# Substitutions in a nanobody designed against a FeoA-like protein

The target was a ferrous iron transporter FeoA-like domain-containing protein from Eubacteriales.

Target sequence: MNLLNGVIGNEYIVLNINVDENIGRRLQALGLTNGTRVKILNNKKSGSIIFKVRGTRLAIGKKIAEGILVSEEE

Starting nanobody, numbered sequentially along the chain: EVQLVESGGGLVQAGGSLGLSCSASGLIYSIVLTGWYRQAPGKQREFVARIIINGYTDYADTVKGRFTISRDNAKNTVYLQMNSLKPEDTAVYYCSSINAVARRYWGQGTLVTVSS

Backbone model:
């Protein structure tokens, strides 16, 4: 599955980040890499997807979220 | 074809130790996480331990402090060292891996029996 379909309150493990190279570097600098655990904080149909990485909150657009593959573990 | 092969199962007395191995072959994509799961007769399969590509490990509360998961990248092998075994640990143990394209693979399982 990808992060776009993440359920509020659930945690996921990032499997791969297939996004524009500049965006990918920015996400990596913020600690989002393969194997990173993320928690979904907000995922309404309109607006950004908000999630938590190691205590930091990130907001990304839906197209970027489609490019982030995650595991449904936990 | 990707194959996961478990080994090391057997019969052991309570309080004893046993080491399991999960060897992977035929890999095309990087493995992001590998886990051990177990299923006792008449029960649902449950999580035991996992190791993630970044080195993080997780354990079920019921095995924490007794079991240790580790990885040898050169051999594409993940290990589960089980110490202080209890009869409640009796189950078929499965390894499972998820790769960077979100494909999950399962081994065939190895039986661990802990006698009292």
């Amino acid at each position: 599955m990808n992060l776009l379909n993440g359920v509020i309150g659930n945690e996921y493990i990032v499997l791969n980040i297939n996004v524009d190279e500049n965006i990918g570097r920015r996400l990596q600098a913020l600690g989002l890499t393969n194997g990173t655990r993320v928690k979904i904080l907000n995922n309404k149909k309109s607006g950004s997807i908000i999630f938590k990485v190691r205590g930091t909150r990130l907001a990304i657009g839906k197209k970027i979220a489609e490019g982030i593959l995650v595991s449904e573990e936990e | 074809e990707v194959q996961l092969v478990e080994s090391g199962g057997g019969l052991v007395q309570a309080g004893g130790s046993l080491g399991l191995s999960c060897s992977a072959s035929g890999l095309i994509y990087s493995i992001v996480l590998t886990g051990w799961y177990r299923q006792a007769p008449g029960k649902q399969r449950e999580f035991v331990a996992r190791i993630i590509i970044n080195g993080y490990t997780d354990y079920a509360d019921t095995v924490k402090g007794r079991f240790t998961i580790s990885r040898d990248n050169a051999k594409n092998t993940v290990y589960l060292q089980m110490n202080s075994l209890k009869p409640e640990d009796t189950a078929v143990y499965y390894c499972s891996s998820i790769n960077a394209v979100a494909r999950r693979y399962w081994g065939q399982g190895t039986l661990v029996t802990v006698s009292s």

The structures and outcomes described here came from a prediction model, not from measurements, and real binding may differ.

1. L33K, in the binder's CDR1, scored below the starting design, which remained the baseline. Leu33 had packed against the target's Ile13. The lysine instead hydrogen-bonded to the backbone of the target's Glu72 and Glu73, and the binder's Arg50 picked up a backbone bond to Glu73. However, the binder's Tyr37 lost its hydrogen bond to Glu73, and Arg104 lost its salt bridge to the same residue. A positive side chain would seem to suit this acidic tail of the target, but here the new bonds apparently did not repay what was lost.

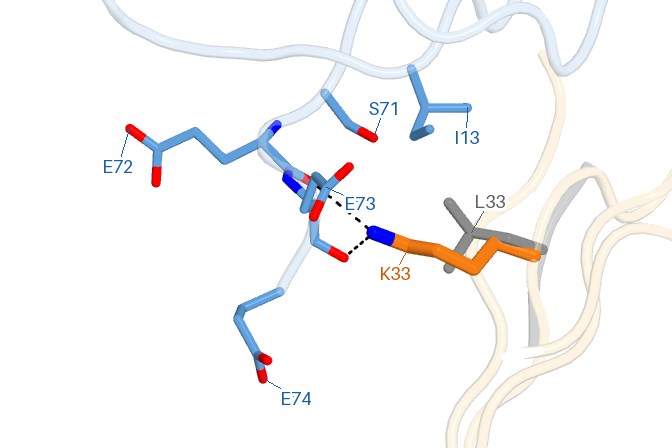
L33K beside the target's Ile13, Ser71, Glu72, Glu73 and Glu74, with the old side chain in gray, the new one in orange and target residues in blue. The close-ups each come from a single predicted structure, whose polar contacts are dashed; the text follows the consensus of the predictions, so the two can differ.

2. R50Y and I53Y, both in CDR2, together scored far below the baseline. The model could no longer place the binder with confidence. Arg50 had formed a salt bridge with the target's Glu73, despite lying near the like-charged Arg37, while the binder's Ile53 had only grazed the target's Asn34 and Gly35. Tyrosine cannot replace that charge pairing, which is one plausible cause, but the added bulk at position 53 could also have mattered.

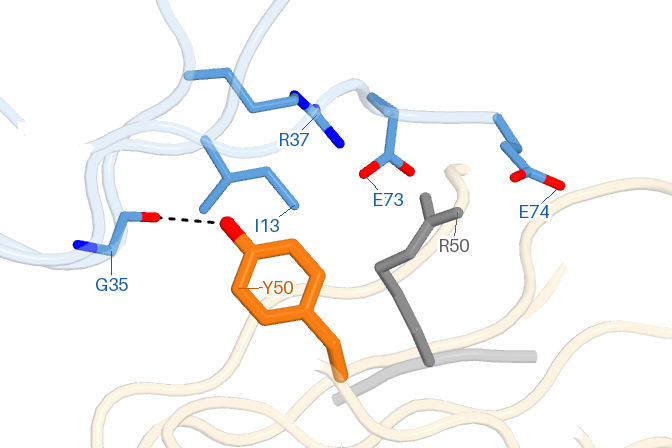
R50Y with the target's Ile13, Gly35, Arg37, Glu73 and Glu74.

3. With D58K in CDR2 and A100Q in CDR3, the binder was more likely to bind, by the model, and this variant became the baseline. Asp58 had paired with the target's Arg37; the lysine instead lay against the target's Glu74 and formed a salt bridge with it. The longer Gln100 packed on the target's Asn16, which alanine had only brushed. The binder's framework residues Tyr37 and Phe47 also settled against Glu74, and Arg50 gained a bond to the Glu73 backbone. Meanwhile Leu33 loosened from the target's Ile13, and Tyr37 and Arg104 lost their links to Glu73. The acidic tail seemed to have found a better seat, though the gain could not be assigned to either substitution alone.

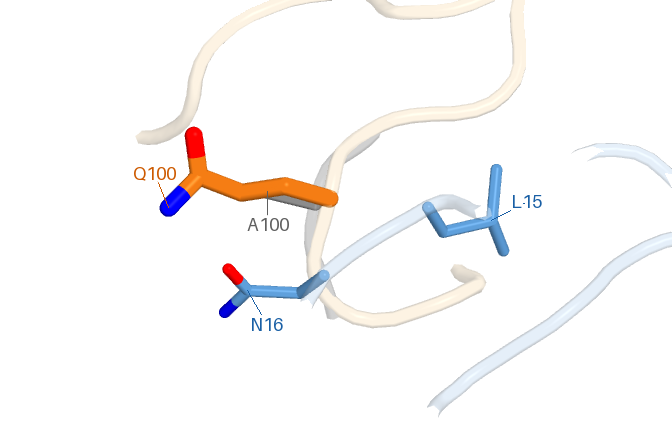
A100Q with the target's Leu15 and Asn16.

4. Pairing I53N in CDR2 with A102L in CDR3 sent the score far below the baseline. No reliable docking arrangement emerged. Both original residues had made only glancing contact, Ile53 with the target's Asn34 and Gly35, and Ala102 with its Leu15 and Leu69. Asparagine might have altered the shape of CDR2, or leucine might have been too large for its space, but such light contacts did not explain so large a drop.

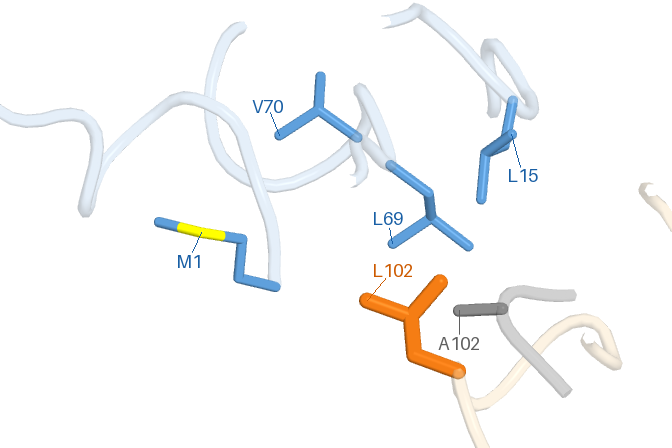
A102L with the target's Met1, Leu15, Leu69 and Val70.

5. The variant carrying I52L in CDR2 and Q100I in CDR3 was much less likely to bind, by the model. Ile52 had rested on the target's Ile13, Gly35 and Arg37, whereas leucine kept only Ile13. Ile100 still packed on the target's Asn16, as glutamine had. Elsewhere, the binder's Arg50 lost its bond to the Glu73 backbone and Lys58 no longer packed on Glu74. Leucine is the same size as isoleucine but branches farther from the backbone, so a poorer fit at 52 was a reasonable suspect, although the loss of a polar group at 100 could have contributed.

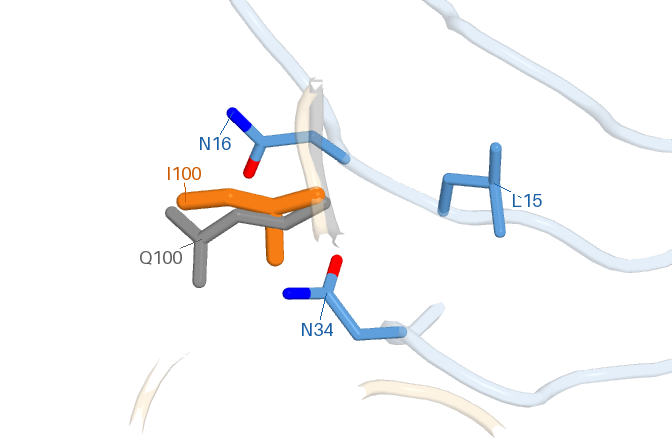
Q100I with the target's Leu15, Asn16 and Asn34.

6. L33G scored far below the baseline. In the baseline, the binder's Leu33 only skimmed the target's Ile13, Glu72 and Glu73, yet with glycine there the model found no convincing placement. Glycine removes the side chain and frees the backbone, so the leucine may have been filling space or steadying CDR1 more than its weak contacts suggested.

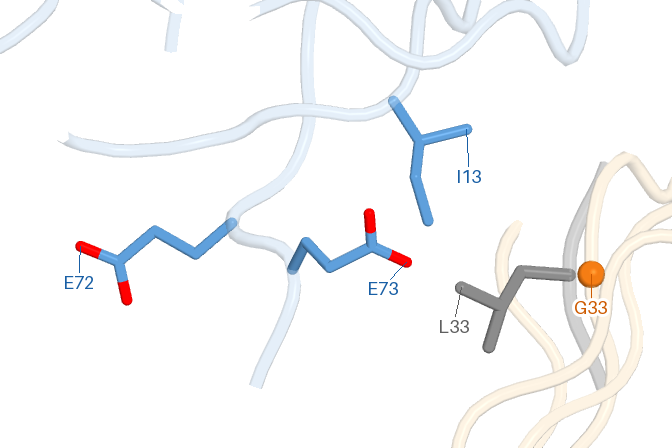
L33G with the target's Ile13, Glu72 and Glu73.

7. V101F, in CDR3, scored about level with the baseline and was not kept. Valine had made faint contact with the target's Leu69, and phenylalanine made similarly faint contact with Leu69 and Asn16. The position appeared to lie at the rim of the interface, where a ring had room but little to pack against.

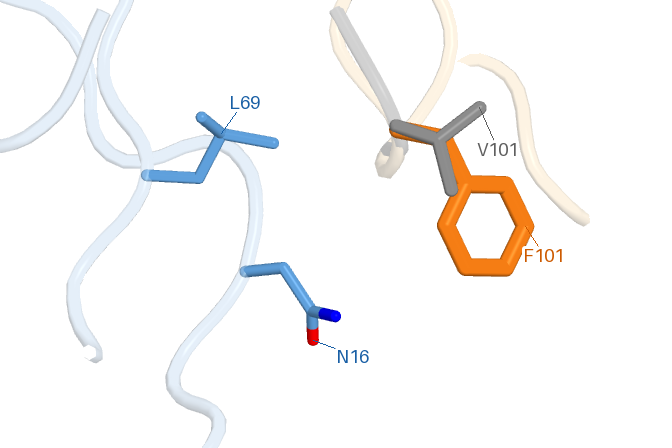
V101F with the target's Asn16 and Leu69.

8. By the model, I52W left the binder far less likely to bind. The packing of the binder's Ile52 on the target's Ile13, Gly35 and Arg37 gave way to an uncertain placement of the whole nanobody. Tryptophan is hydrophobic too, but its broad, rigid ring system probably could not fit where the two proteins approached so closely.

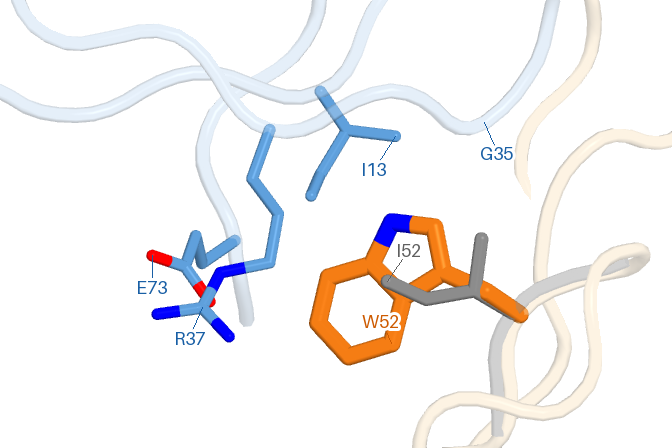
I52W, laid onto the earlier design's pose, with the target's Ile13, Gly35, Arg37 and Glu73.

9. L33K, now made alongside Lys58 and Gln100, scored above the baseline and was carried forward. Where leucine had made only slight contact, the lysine packed on the target's Ile13, hydrogen-bonded to Ser71 and to the backbone of Glu72 and Glu74, and formed a salt bridge with Glu72. The binder's Arg104 also paired with Glu72 and Arg50 packed on Ile13, while Ile52 lost its packing on the target's Gly35. The same substitution had lowered the score in variant 1. This time, the contacts it had cost then were already gone, and the rearranged tail presumably offered the lysine better partners.

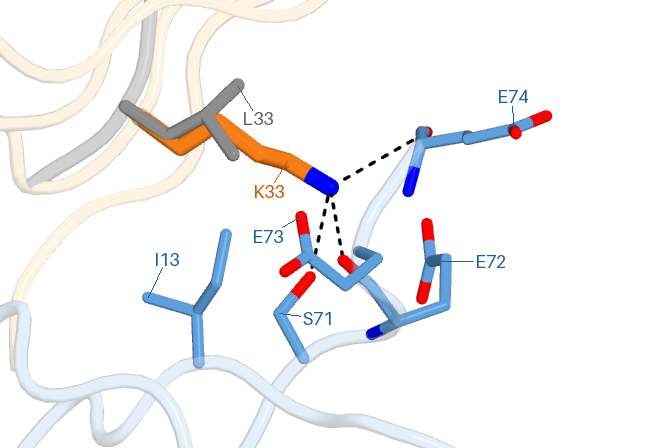
L33K with the target's Ile13, Ser71, Glu72, Glu73 and Glu74.

10. I52V raised the score above the baseline, and this variant took its place. Ile52 had been packing on the target's Ile13 and Arg37, while valine packed on Ile13 and Gly35. The neighboring binder residue Ile53 came to rest on the target's Asn34, and Lys58 added a salt bridge with Glu73. In exchange, the binder's Lys33 and Arg50 stopped packing on Ile13, and Ile98 on Ser71. Valine keeps isoleucine's branch next to the backbone but is a carbon shorter, which may have let CDR2 sit closer to the target. That reading also fit the poor results with tryptophan and the leucine-containing variant.

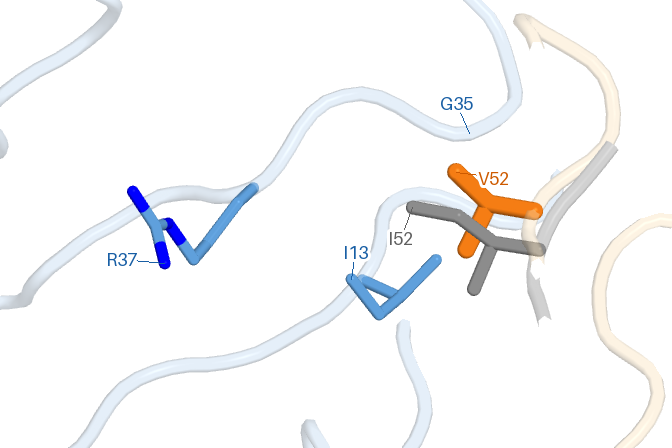
I52V with the target's Ile13, Gly35 and Arg37.

11. T34S, in CDR1, made no real difference to the score, so the baseline kept its threonine. Neither side chain at this binder position held a lasting contact with the target. Serine retains the hydroxyl and drops a methyl group, a small change that the interface apparently did not feel.

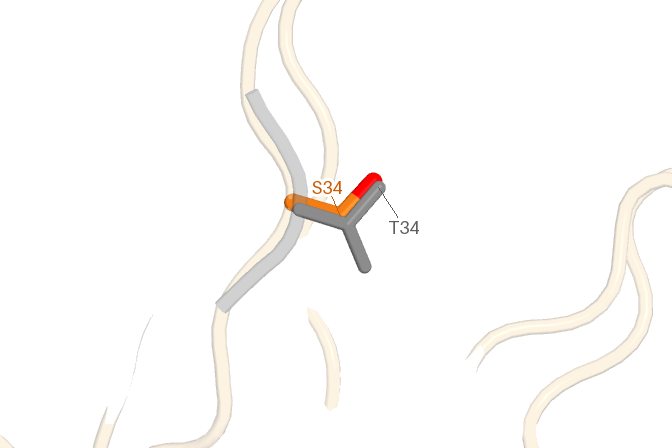
T34S, with no target residue close enough to be drawn.

12. With I28T in CDR1 and R103N in CDR3, the binder was about as likely to bind as the baseline, by the model, and neither substitution was retained. Neither position consistently touched the target, before or after. Removing a positive charge might seem costly against a target with an acidic tail, but Arg103, unlike the binder's adjacent Arg104, had no steady partner there.

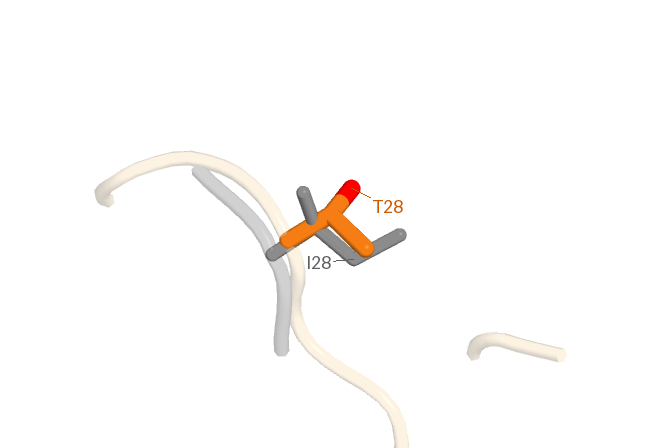
I28T, with no target residue close enough to be drawn.

13. V32F in CDR1 combined with R50N in CDR2 scored far below the baseline. The model could not settle on a binding arrangement. Val32 had packed on the target's Leu15, and Arg50 had held the target's Glu73 through both a salt bridge and a backbone hydrogen bond. Phenylalanine may have crowded the first site, and the short, neutral asparagine could not reproduce the salt bridge at the second. Either might account for the drop.

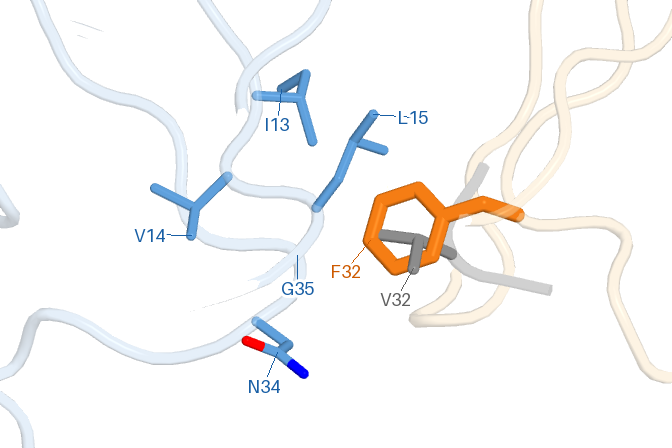
V32F with the target's Ile13, Val14, Leu15, Asn34 and Gly35.

14. The model rated K33H in CDR1 plus N99V in CDR3 much less likely to bind. It gave no trustworthy placement for this variant. Lys33 had bonded to the backbone of the target's Glu72 and Glu74 and paired with the charge of Glu72, whereas the binder's Asn99 had only brushed the target's Leu15. Histidine is shorter than lysine and mostly uncharged at neutral pH, making it the more obvious suspect, but an effect of valine on the shape of CDR3 could not be excluded.

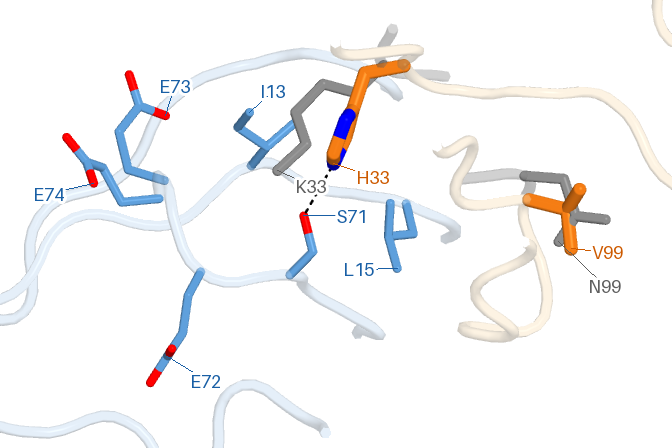
K33H and N99V with the target's Ile13, Leu15, Ser71, Glu72, Glu73 and Glu74.

15. I28T on its own scored much the same as the baseline, which stayed in place. As in variant 12, neither isoleucine nor threonine at this binder position made steady contact with the target. Taken together, the two variants suggested that R103N had also been close to neutral, with no hidden gain and loss cancelling out.

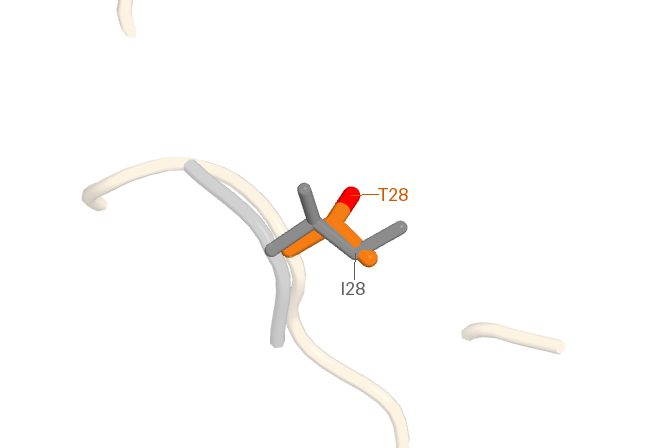
I28T, with no target residue near enough to be shown.

16. Y56N, in CDR2, left the score essentially unchanged and was not adopted. Tyr56 had packed against the target's Arg54, and the smaller asparagine held no steady contact. Aromatic rings often lie favorably against arginine, but this pairing seemed to add little.

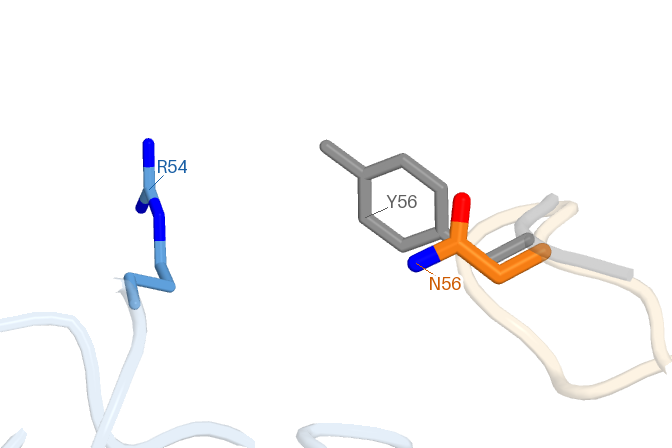
Y56N with the target's Arg54.

17. Together, V32Y and K33T in CDR1 scored far below the baseline. The predicted placement became unreliable. These substitutions replaced both the valine that packed on the target's Leu15 and the lysine that held its Glu72 and Glu74. Tyrosine is much bulkier than valine, and threonine has neither the reach nor the charge of lysine, so both could have done harm.

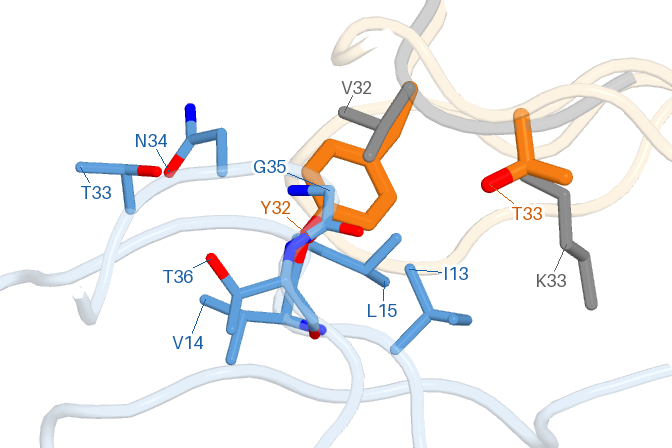
V32Y and K33T, laid onto the earlier design's pose, with the target's Ile13, Val14, Leu15, Thr33, Asn34, Gly35 and Thr36.

18. V32L made the binder far less likely to bind, by the model. Leucine kept valine's packing on the target's Leu15 and also reached its Asn34. At the same time, the binder's Ile53 lost its packing on Asn34, and Val52 came away from the target's Gly35. The longer side chain seemed to have displaced CDR2, so a local gain in contact cost more elsewhere. Because this substitution stood alone, it also supported the idea that bulk at position 32 had hurt the phenylalanine and tyrosine variants.

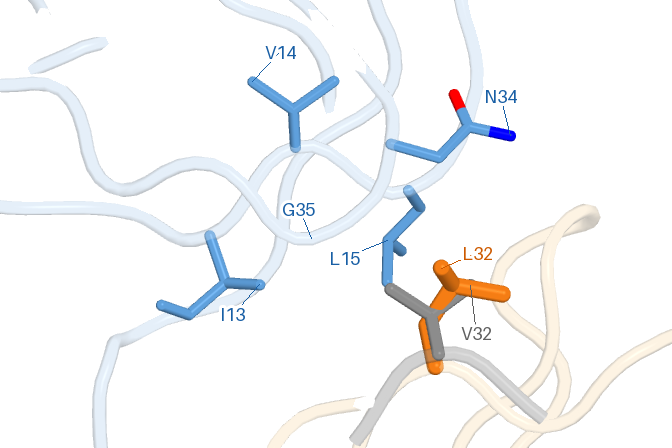
V32L with the target's Ile13, Val14, Leu15, Asn34 and Gly35.

The best design overall was variant 10, which carried L33K, I52V, D58K and A100Q. It scored far above the starting nanobody, and the model was confident in its interface.

Final sequence: EVQLVESGGGLVQAGGSLGLSCSASGLIYSIVKTGWYRQAPGKQREFVARIVINGYTKYADTVKGRFTISRDNAKNTVYLQMNSLKPEDTAVYYCSSINQVARRYWGQGTLVTVSS

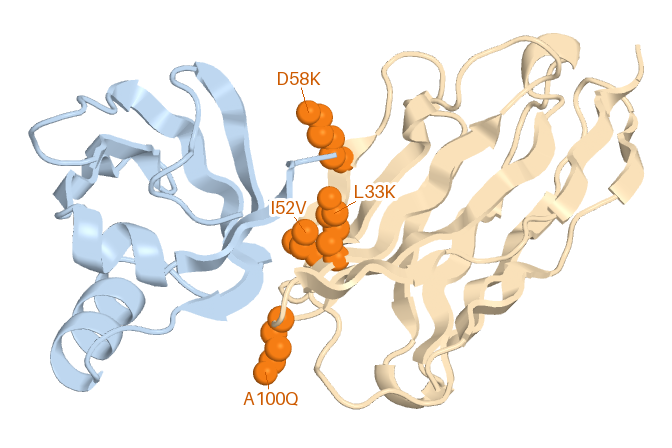
The whole final complex, with the target in pale blue, the binder in pale orange and the side chains that differ from the start as orange spheres.

Against this target, the predictions favored long, positively charged side chains placed to meet the acidic tail. The binder's Lys33 and Arg104 paired with the target's Glu72, Arg50 with Glu73, and Lys58 with Glu73 and Glu74, while the framework's Tyr37 and Phe47 packed on Glu74. Context mattered, since Lys33 helped only once Lys58 and Gln100 were present.

Beside the tail, the predictions favored compact hydrophobic residues branched next to the backbone: Val32 on the target's Leu15, and Val52 on its Ile13 and Gly35. The binder's Ile98 also packed on Leu15, Ile53 on Asn34, Gln100 on Asn16 and Ala102 on Leu69, and Asn54 bonded to the Gly35 backbone, though the individual worth of these contacts was not isolated. Binder positions 28, 34, 56, 101 and 103 tolerated the substitutions tried.

The predictions argued against anything larger than valine at binder positions 32 and 52, and against glycine at 33. Replacing Lys33 or Arg50 with a neutral residue also looked risky, although those changes were only tried together with others.